The starting design was an antibody Fv set against large ribosomal subunit protein uL24 from an unclassified Candidatus Hydrogenedentes. All structures and binding effects described here came from computer prediction, not laboratory measurement.

Target: MYIRKKDIVVVTRGRYKGRRGRVLEVYTKKNTLLVEGVNIRKHHTKPGRKSQSGGIIEREAPIHISNVMGWCANVNAPSKILMKKLSDGSRVRIWKVTGETVD

Starting design, numbered sequentially along each chain: VH: QVHLQQSGAELMKPGASVKISCKATGYPFTTYLMEWVKQRPGHGLEWLGEIWPLIKLAHYNEKFKGKATFTTDTSSNTAYMQLSSLTSEDSAVYYCSRLRYEGYIDYWGQGTSVTVSS VL: DIVMTQATPSIPVTPGESVSISCRSNKSLLLDFDDSFLYWFLQRPGQSPRLLIFRASNRFSGVPDRFSGSGSGTAFTLRISRVEAADVGIYFCLQTFDDPLTFGAGTKLELK

Structure prediction before any mutation:
């Protein structure tokens, strides 16, 4: 929900459940994100000017944000991230499980 | 030293409900998914689903949705599974097990036998 | 649902022999990396299952090296060299490629 680039997240369902990684990109319009080391797919590259043979590269493919949650290091567990409006009108992200700031 | 200790055998009547427990020791209970598995003689092993213990986020095998309900008590490091509207098809041994970070089940409880008479 | 098939329900064996146990899936468990979402468990008589092999070929901690896993995609094999009396039990494969998780029906290893 309030997940940002560089957050540590955990996959909460599906074949990668239990895997953790840093968020590399967030695609807010598609509700997807890239998680370092998760959902890595092979792509065949075509031969180019520098190489007469193609190759296989590996890169993260998007996963839907509904399949991840923030990783709260203080309790070593997943948690939702909530937005809290402070008395001065500023906003902070907090861990639902602890009430502490994400940062 | 990971240990999953399950509650004892249950003899139940049709239509009743039963709740079995799985107490975790030797690892941080809230860090790992808890899996539930059913074993009937002649039917092998069937995955019932799983729960994230701290946030209590459960995912069920669709076949058992509405039959099984998972809960946890993080103050006692205990996972629970409730089976409702018991029939003879629910007579089985039920296991809890832990899912590791790498996505595999590594440790199992000793099993809880549920017998539904008639 | 992915169907896991262990075609052989029982294998009689003499201690000291080697045996192979097969597991097949109706859908490839391989996702680009030659990694497989395939696991092997042993359930000895009167006991709960215990993990032997994860991701098709990796031995779990404390599992003797006479156990080995191989295969990829839709066909997997657990090999047990120099079978011992303690190896008696039912061997299950498990796929974690797609939910729901599904197990093979098991292959019972028994002494002649």
């Amino acid at each position: 929900m309030y997940i940002r680039k560089k957050d540590i997240v955990v996959v909460t369902r599906g074949r990668y459940k239990g895997r953790r990684g840093r968020v590399l990109e967030v695609y807010t319009k598609k509700n997807t994100l890239l998680v370092e080391g998760v959902n890595i797919r092979k792509h065949h590259t075509k031969p180019g000017r520098k190489s007469q043979s193609g190759g296989i590269i590996e890169r993260e493919a998007p996963i839907h944000i509904s399949n991840v949650m923030g990783w709260c290091a203080n309790v070593n567990a997943p948690s939702k991230i909530l937005m809290k409006k402070l008395s001065d009108g500023s906003r902070v992200r907090i861990w639902k499980v602890t009430g502490e700031t994400v940062d | 030293q990971v240990h999953l200790q399950q509650s004892g055998a249950e003899l139940m009547k049709p239509g009743a409900s039963v709740k079995i427990s799985c107490k975790a020791t030797g690892y941080p209970f809230t860090t790992y998914l808890m899996e539930w598995v059913k074993q009937r003689p002649g039917h092998g092993l069937e995955w019932l689903g799983e729960i994230w213990p701290l946030i209590k986020l459960a995912h069920y095998n669709e076949k058992f949705k509405g039959k099984a309900t998972f809960t946890t008590d993080t103050s006692s490091n205990t996972a629970y599974m409730q089976l409702s509207s018991l029939t003879s098809e629910d007579s089985a041994v039920y296991y809890c097990s832990r899912l590791r970070y790498e996505g595999y089940i590594d440790y199992w409880g000793q099993g809880t036998s549920v017998t539904v008479s008639s | 649902d992915i169907v896991m098939t262990q075609a052989t329900p029982s294998i009689p064996v003499t201690p000291g022999e080697s045996v192979s146990i097969s597991c097949r899936s109706n859908k490839s468990l391989l996702l680009d990396f030659d990694d497989s979402f395939l696991y092997w468990f042993l359930q000895r008589p009167g006991q709960s299952p215990r993990l032997l092999i994860f991701r098709a070929s990796n031995r779990f901690s404390g599992v003797p090296d006479r156990f080995s896993g191989s295969g990829s995609g839709t066909a997997f094999t657990l090999r047990i060299s120099r079978v011992e009396a303690a190896d008696v039990g039912i061997y299950f494969c498990l796929q974690t490629f797609d939910d729901p998780l599904t197990f093979g029906a098991g292959t019972k290893l028994e002494l002649k």

The Fv gripped a basic loop of the target. Target K17 lay against heavy L33 and L99 and formed salt bridges with heavy E50 and light D99, while target R15 met light F37, F97 and D98. Heavy W52, L54 and I55 covered a largely nonpolar patch nearby, and light D32 and F33 reached the strand around target K42. This design served as the first lead.

## Mutant 1: heavy H59F/E102D

With heavy H59F/E102D, the Fv was predicted to bind far less avidly than the current lead. Heavy H59 had rested against target R13, and heavy E102 had grazed target R19. The mutant could not be placed reliably, and neither change could be blamed alone.

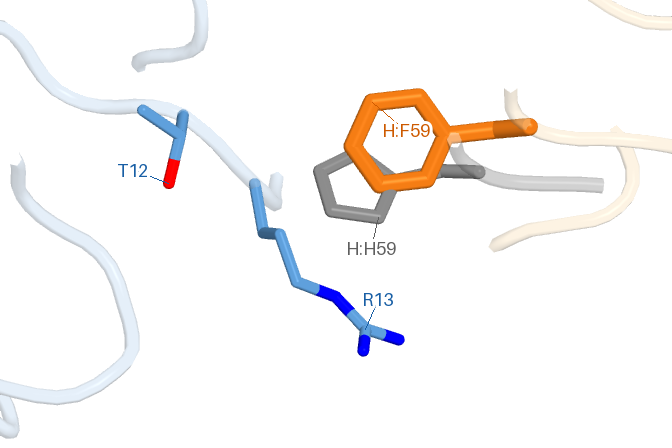
Heavy H59F near target T12 and R13, with the old side chain gray, the new one orange and target residues blue. Throughout, dashed lines are the polar contacts of just the one model drawn; the description keeps to bonds found in a majority of the models.

## Mutant 2: heavy L54E

When the Fv carried heavy L54E, its predicted affinity fell steeply. The leucine had nestled against target V75, A77 and V97, whereas the glutamate yielded no dependable complex. These nonpolar neighbors probably could not compensate a charge for losing its water.

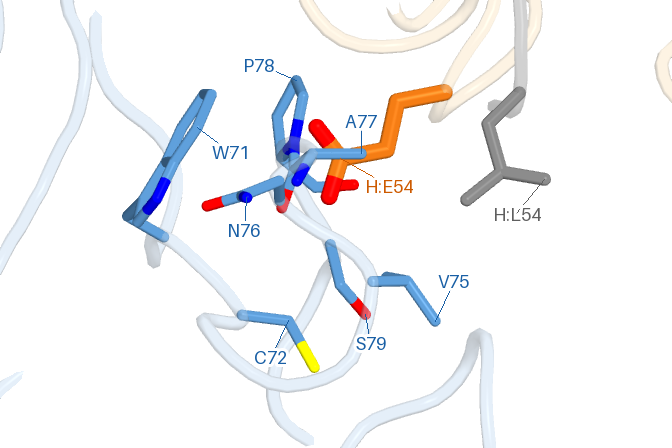
Heavy L54E, overlaid on the earlier pose, near target V75, A77 and P78.

## Mutant 3: light F97Y

Light F97Y had no net effect on modelled binding. Both rings lay against target R15, and the light chain's backbone hydrogen bond to that arginine persisted. The extra hydroxyl seemed to be accommodated without benefit.

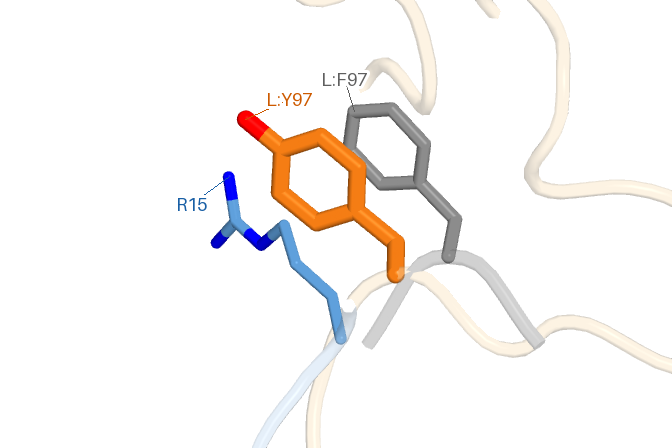
Light F97Y beside target R15.

## Mutant 4: light F97T

The Fv with light F97T was expected to bind much more weakly than the current lead. No convincing arrangement replaced the old contacts with target R15. Threonine branches close to the backbone and may have disturbed the hydrogen-bonding loop, so the lost ring was not necessarily the cause.

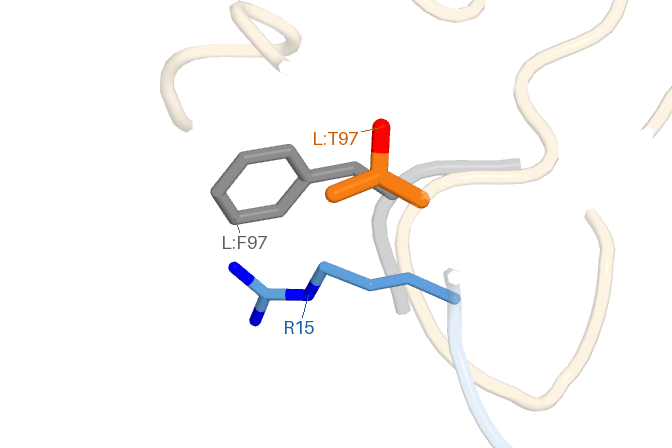
Light F97T, overlaid on the earlier pose, beside target R15.

## Mutant 5: heavy L33F

With heavy L33F, computed affinity dropped sharply. The leucine had flanked target K17, and the mutant's placement was uncertain. A rigid, larger ring may have crowded the space around the lysine.

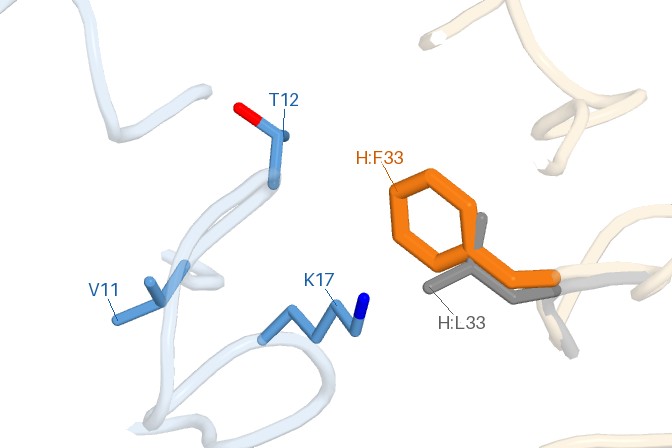
Heavy L33F, overlaid on the earlier pose, near target V11, T12 and K17.

## Mutant 6: heavy Y101W/light F33L

Heavy Y101W/light F33L severely impaired predicted binding. Heavy Y101 had skimmed target K17, G18 and R19, while light F33 had leaned on target I40, K42 and E58. With no trustworthy complex, the cost of enlarging one ring could not be separated from that of removing the other.

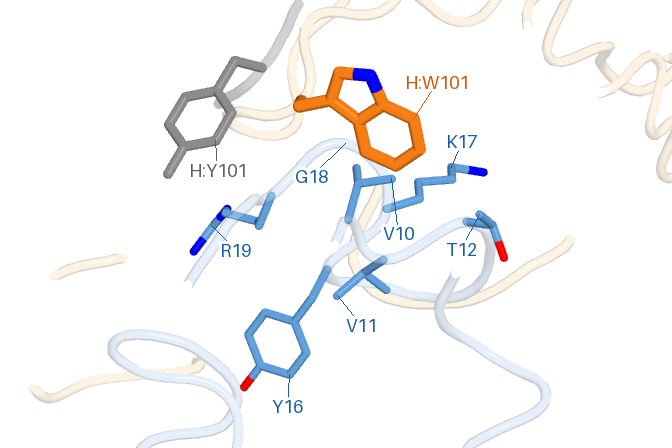
Heavy Y101W, overlaid on the earlier pose, near target K17, G18 and R19.

## Mutant 7: light L31D/F97Y

With light L31D/F97Y, the Fv was predicted to bind far less tightly. Light L31 had only brushed target R15, Y16 and R41. The aspartate gained a hydrogen bond to target Y16, and the tyrosine added one to target R15, so the contacts did not explain the loss. Since light F97Y alone had been neutral, suspicion fell on light L31D.

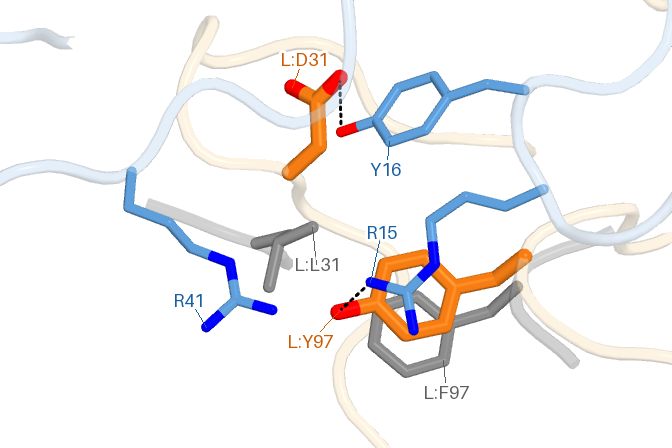
Light L31D/F97Y near target R15, Y16 and R41.

## Mutant 8: heavy Y101W/light F97D

Given heavy Y101W/light F97D, the Fv lost much of its computed affinity and had no credible docking. Aspartate might seem a natural partner for target R15, where the phenylalanine had lain, but no such pairing could be established. Heavy Y101W again came with another change, leaving its role open.

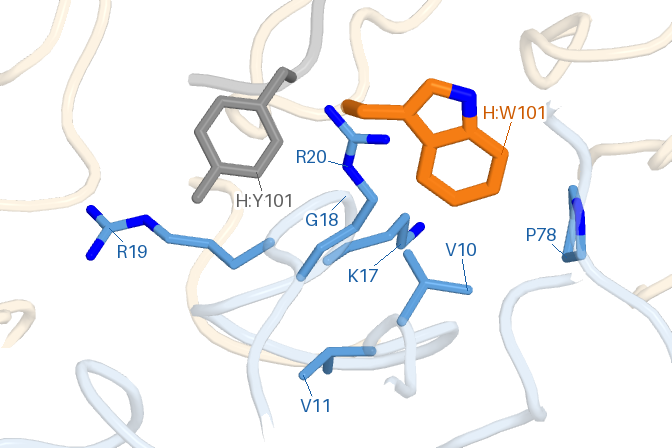
Heavy Y101W near target K17, G18 and R19.

## Mutant 9: light D32Q

Light D32Q enhanced predicted binding, and this mutant became the current lead. Like the aspartate, the glutamine touched target R41 and K42 and hydrogen-bonded to the target backbone at K42, though the bond from its own backbone disappeared.

Elsewhere, heavy E102 gained contact with target Y16, a backbone hydrogen bond with target K17 and a salt bridge with target R19. The longer, neutral side chain may have let the whole Fv settle differently.

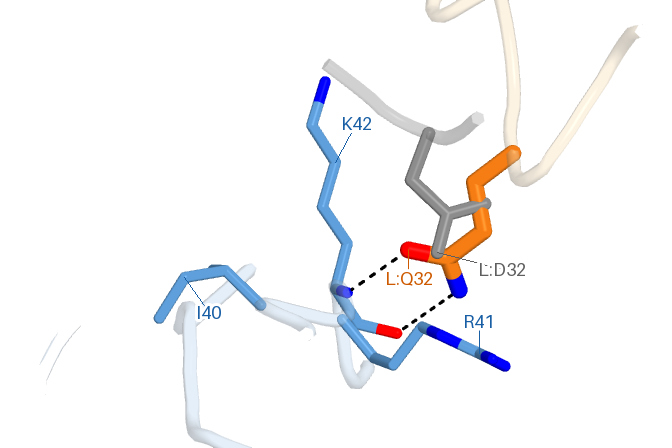
Light D32Q near target I40, R41 and K42.

## Mutant 10: light F33N

The Fv with light F33N was expected to bind far less avidly than the current lead. The ring had lain along target K42, and the mutant could not be positioned with confidence. A small amide probably offered too little surface to the lysine's hydrocarbon stem.

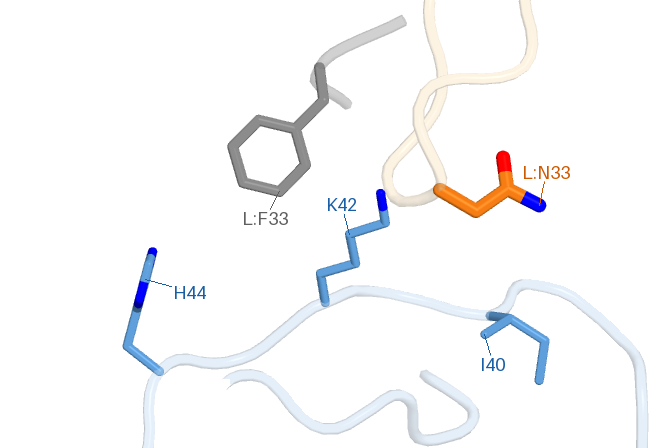
Light F33N, overlaid on the earlier pose, near target I40, K42 and H44.

## Mutant 11: heavy L99W/Y104G

With heavy L99W/Y104G, predicted affinity rose, and both changes were carried into a new lead. The tryptophan kept the leucine's contact with target K17 and added a hydrogen bond to that residue's backbone. Heavy position 104 had no lasting target contact before or after.

Target K17 exchanged its salt bridge with light D99 for one with heavy E35. Heavy Y101 took over contact with target Y16 from heavy E102, which also lost its backbone bond to target K17. A snugger lysine pocket and a more flexible loop were both plausible contributors, but neither change was tested alone.

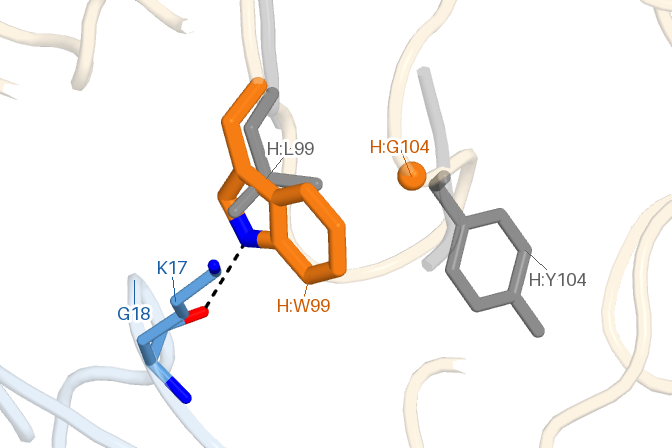
Heavy L99W/Y104G with target K17 and G18.

## Mutant 12: heavy Y101T/light L31Y

Heavy Y101T/light L31Y greatly weakened modelled binding and left the complex uncertain. Heavy Y101 had spread across target Y16, G18 and R19, a span threonine was unlikely to cover. Extra bulk at light 31, previously just within reach of target R15 and Y16, could also have been responsible.

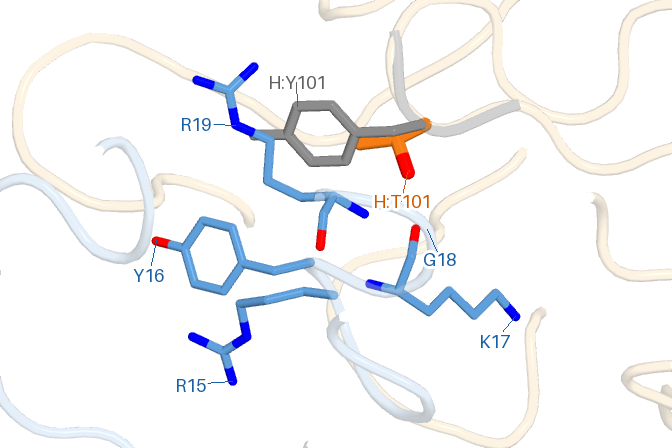
Heavy Y101T, overlaid on the earlier pose, near target Y16, G18 and R19.

## Mutant 13: light F33N

Tried on the current lead, light F33N was again predicted to bind far more weakly. This time the asparagine still touched target K42, as the phenylalanine had. Mere contact was apparently no substitute for a broad ring.

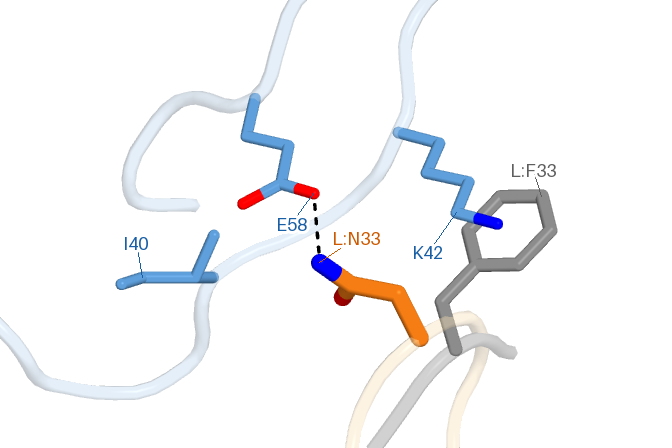
Light F33N near target I40, K42 and E58.

## Mutant 14: light L31I/F33W

With light L31I/F33W, computed affinity held steady, and the lead was kept. The isoleucine met target R15 more fully than the leucine had, and the tryptophan maintained contact with target K42. Both preserved the nonpolar character of their positions, which may explain the tolerance.

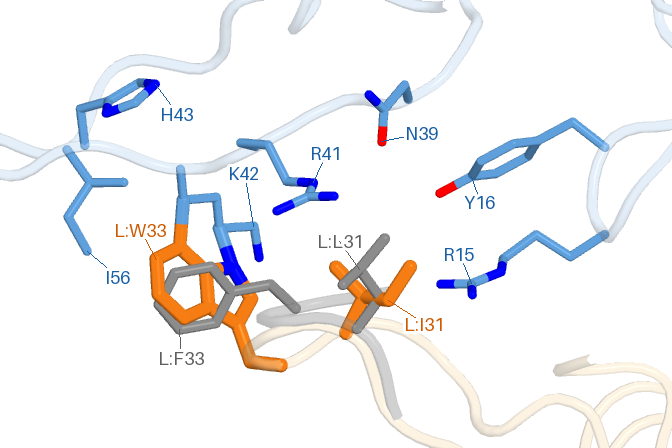
Light L31I/F33W near target R15, Y16, R41 and K42.

## Mutant 15: heavy W99F

Heavy W99F made no net difference to predicted binding and was not adopted. Phenylalanine stayed against target K17 but lost the hydrogen bond to its backbone, suggesting that bond was dispensable. Light D99 regained its salt bridge with target K17, while light F33 left target K42 and light K27 approached the like-charged target R15.

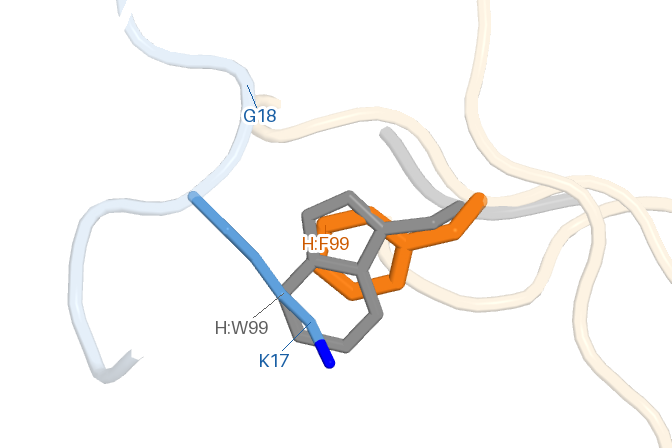
Heavy W99F beside target K17 and G18.

## Mutant 16: light F97Y

With light F97Y, the Fv was expected to bind about as avidly as the current lead, which stayed in place. The tyrosine kept the old contacts with target R15 and added a hydrogen bond, and light F33 reached target I56. The new bond may simply have replaced one to water.

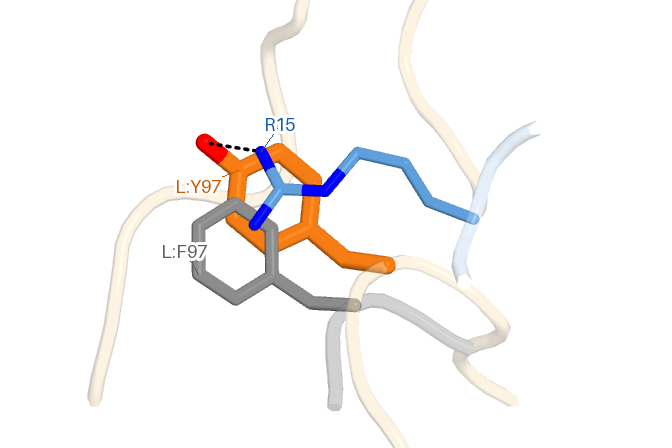
Light F97Y beside target R15.

## Mutant 17: heavy T31S/light F97G

When the Fv carried heavy T31S/light F97G, predicted affinity was essentially unchanged. Serine preserved the threonine's contact with target W71 and its hydrogen bond to the backbone of target N76. Glycine kept the backbone bond to target R15, although the ring contact and light D98's salt bridge to that arginine vanished. In this setting, the backbone seemed to matter more than the ring.

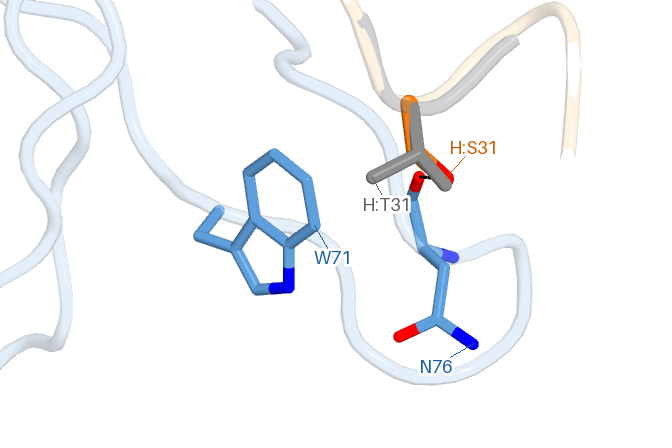
Heavy T31S near target W71 and N76.

## What the predictions favored

The best design was mutant 11, combining light D32Q with heavy L99W/Y104G. It had a confidently modelled interface and was predicted to bind far better than the start.

Final design: VH: QVHLQQSGAELMKPGASVKISCKATGYPFTTYLMEWVKQRPGHGLEWLGEIWPLIKLAHYNEKFKGKATFTTDTSSNTAYMQLSSLTSEDSAVYYCSRWRYEGGIDYWGQGTSVTVSS VL: DIVMTQATPSIPVTPGESVSISCRSNKSLLLQFDDSFLYWFLQRPGQSPRLLIFRASNRFSGVPDRFSGSGSGTAFTLRISRVEAADVGIYFCLQTFDDPLTFGAGTKLELK

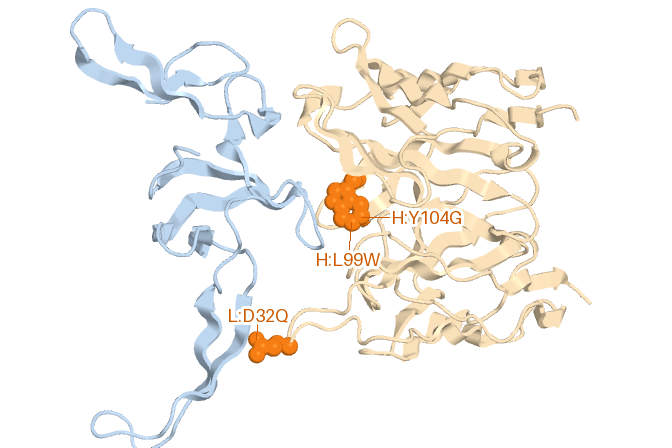
The final complex, with the target pale blue, the binder pale orange and side chains that differ from the start as orange spheres.

The predictions favored enclosing target K17 with the acids heavy E35 and E50, leucine at heavy 33 and an aromatic residue at heavy 99, with heavy Y101 alongside. Heavy W52, L54 and I55 supplied nonpolar cover for the neighboring patch. Target R15 consistently took a backbone hydrogen bond from light 97, where phenylalanine, tyrosine and, in one paired change, glycine all served. Near target R41 and K42, glutamine was preferred to aspartate at light 32, with a large ring at light 33.

The changes to avoid were a charge at heavy 54, phenylalanine at heavy 33, asparagine at light 33, threonine at light 97 and probably aspartate at light 31. Although the target surface was rich in basic residues, no mutant that introduced an acid improved predicted binding, and extra hydrogen bonds did not guarantee a gain.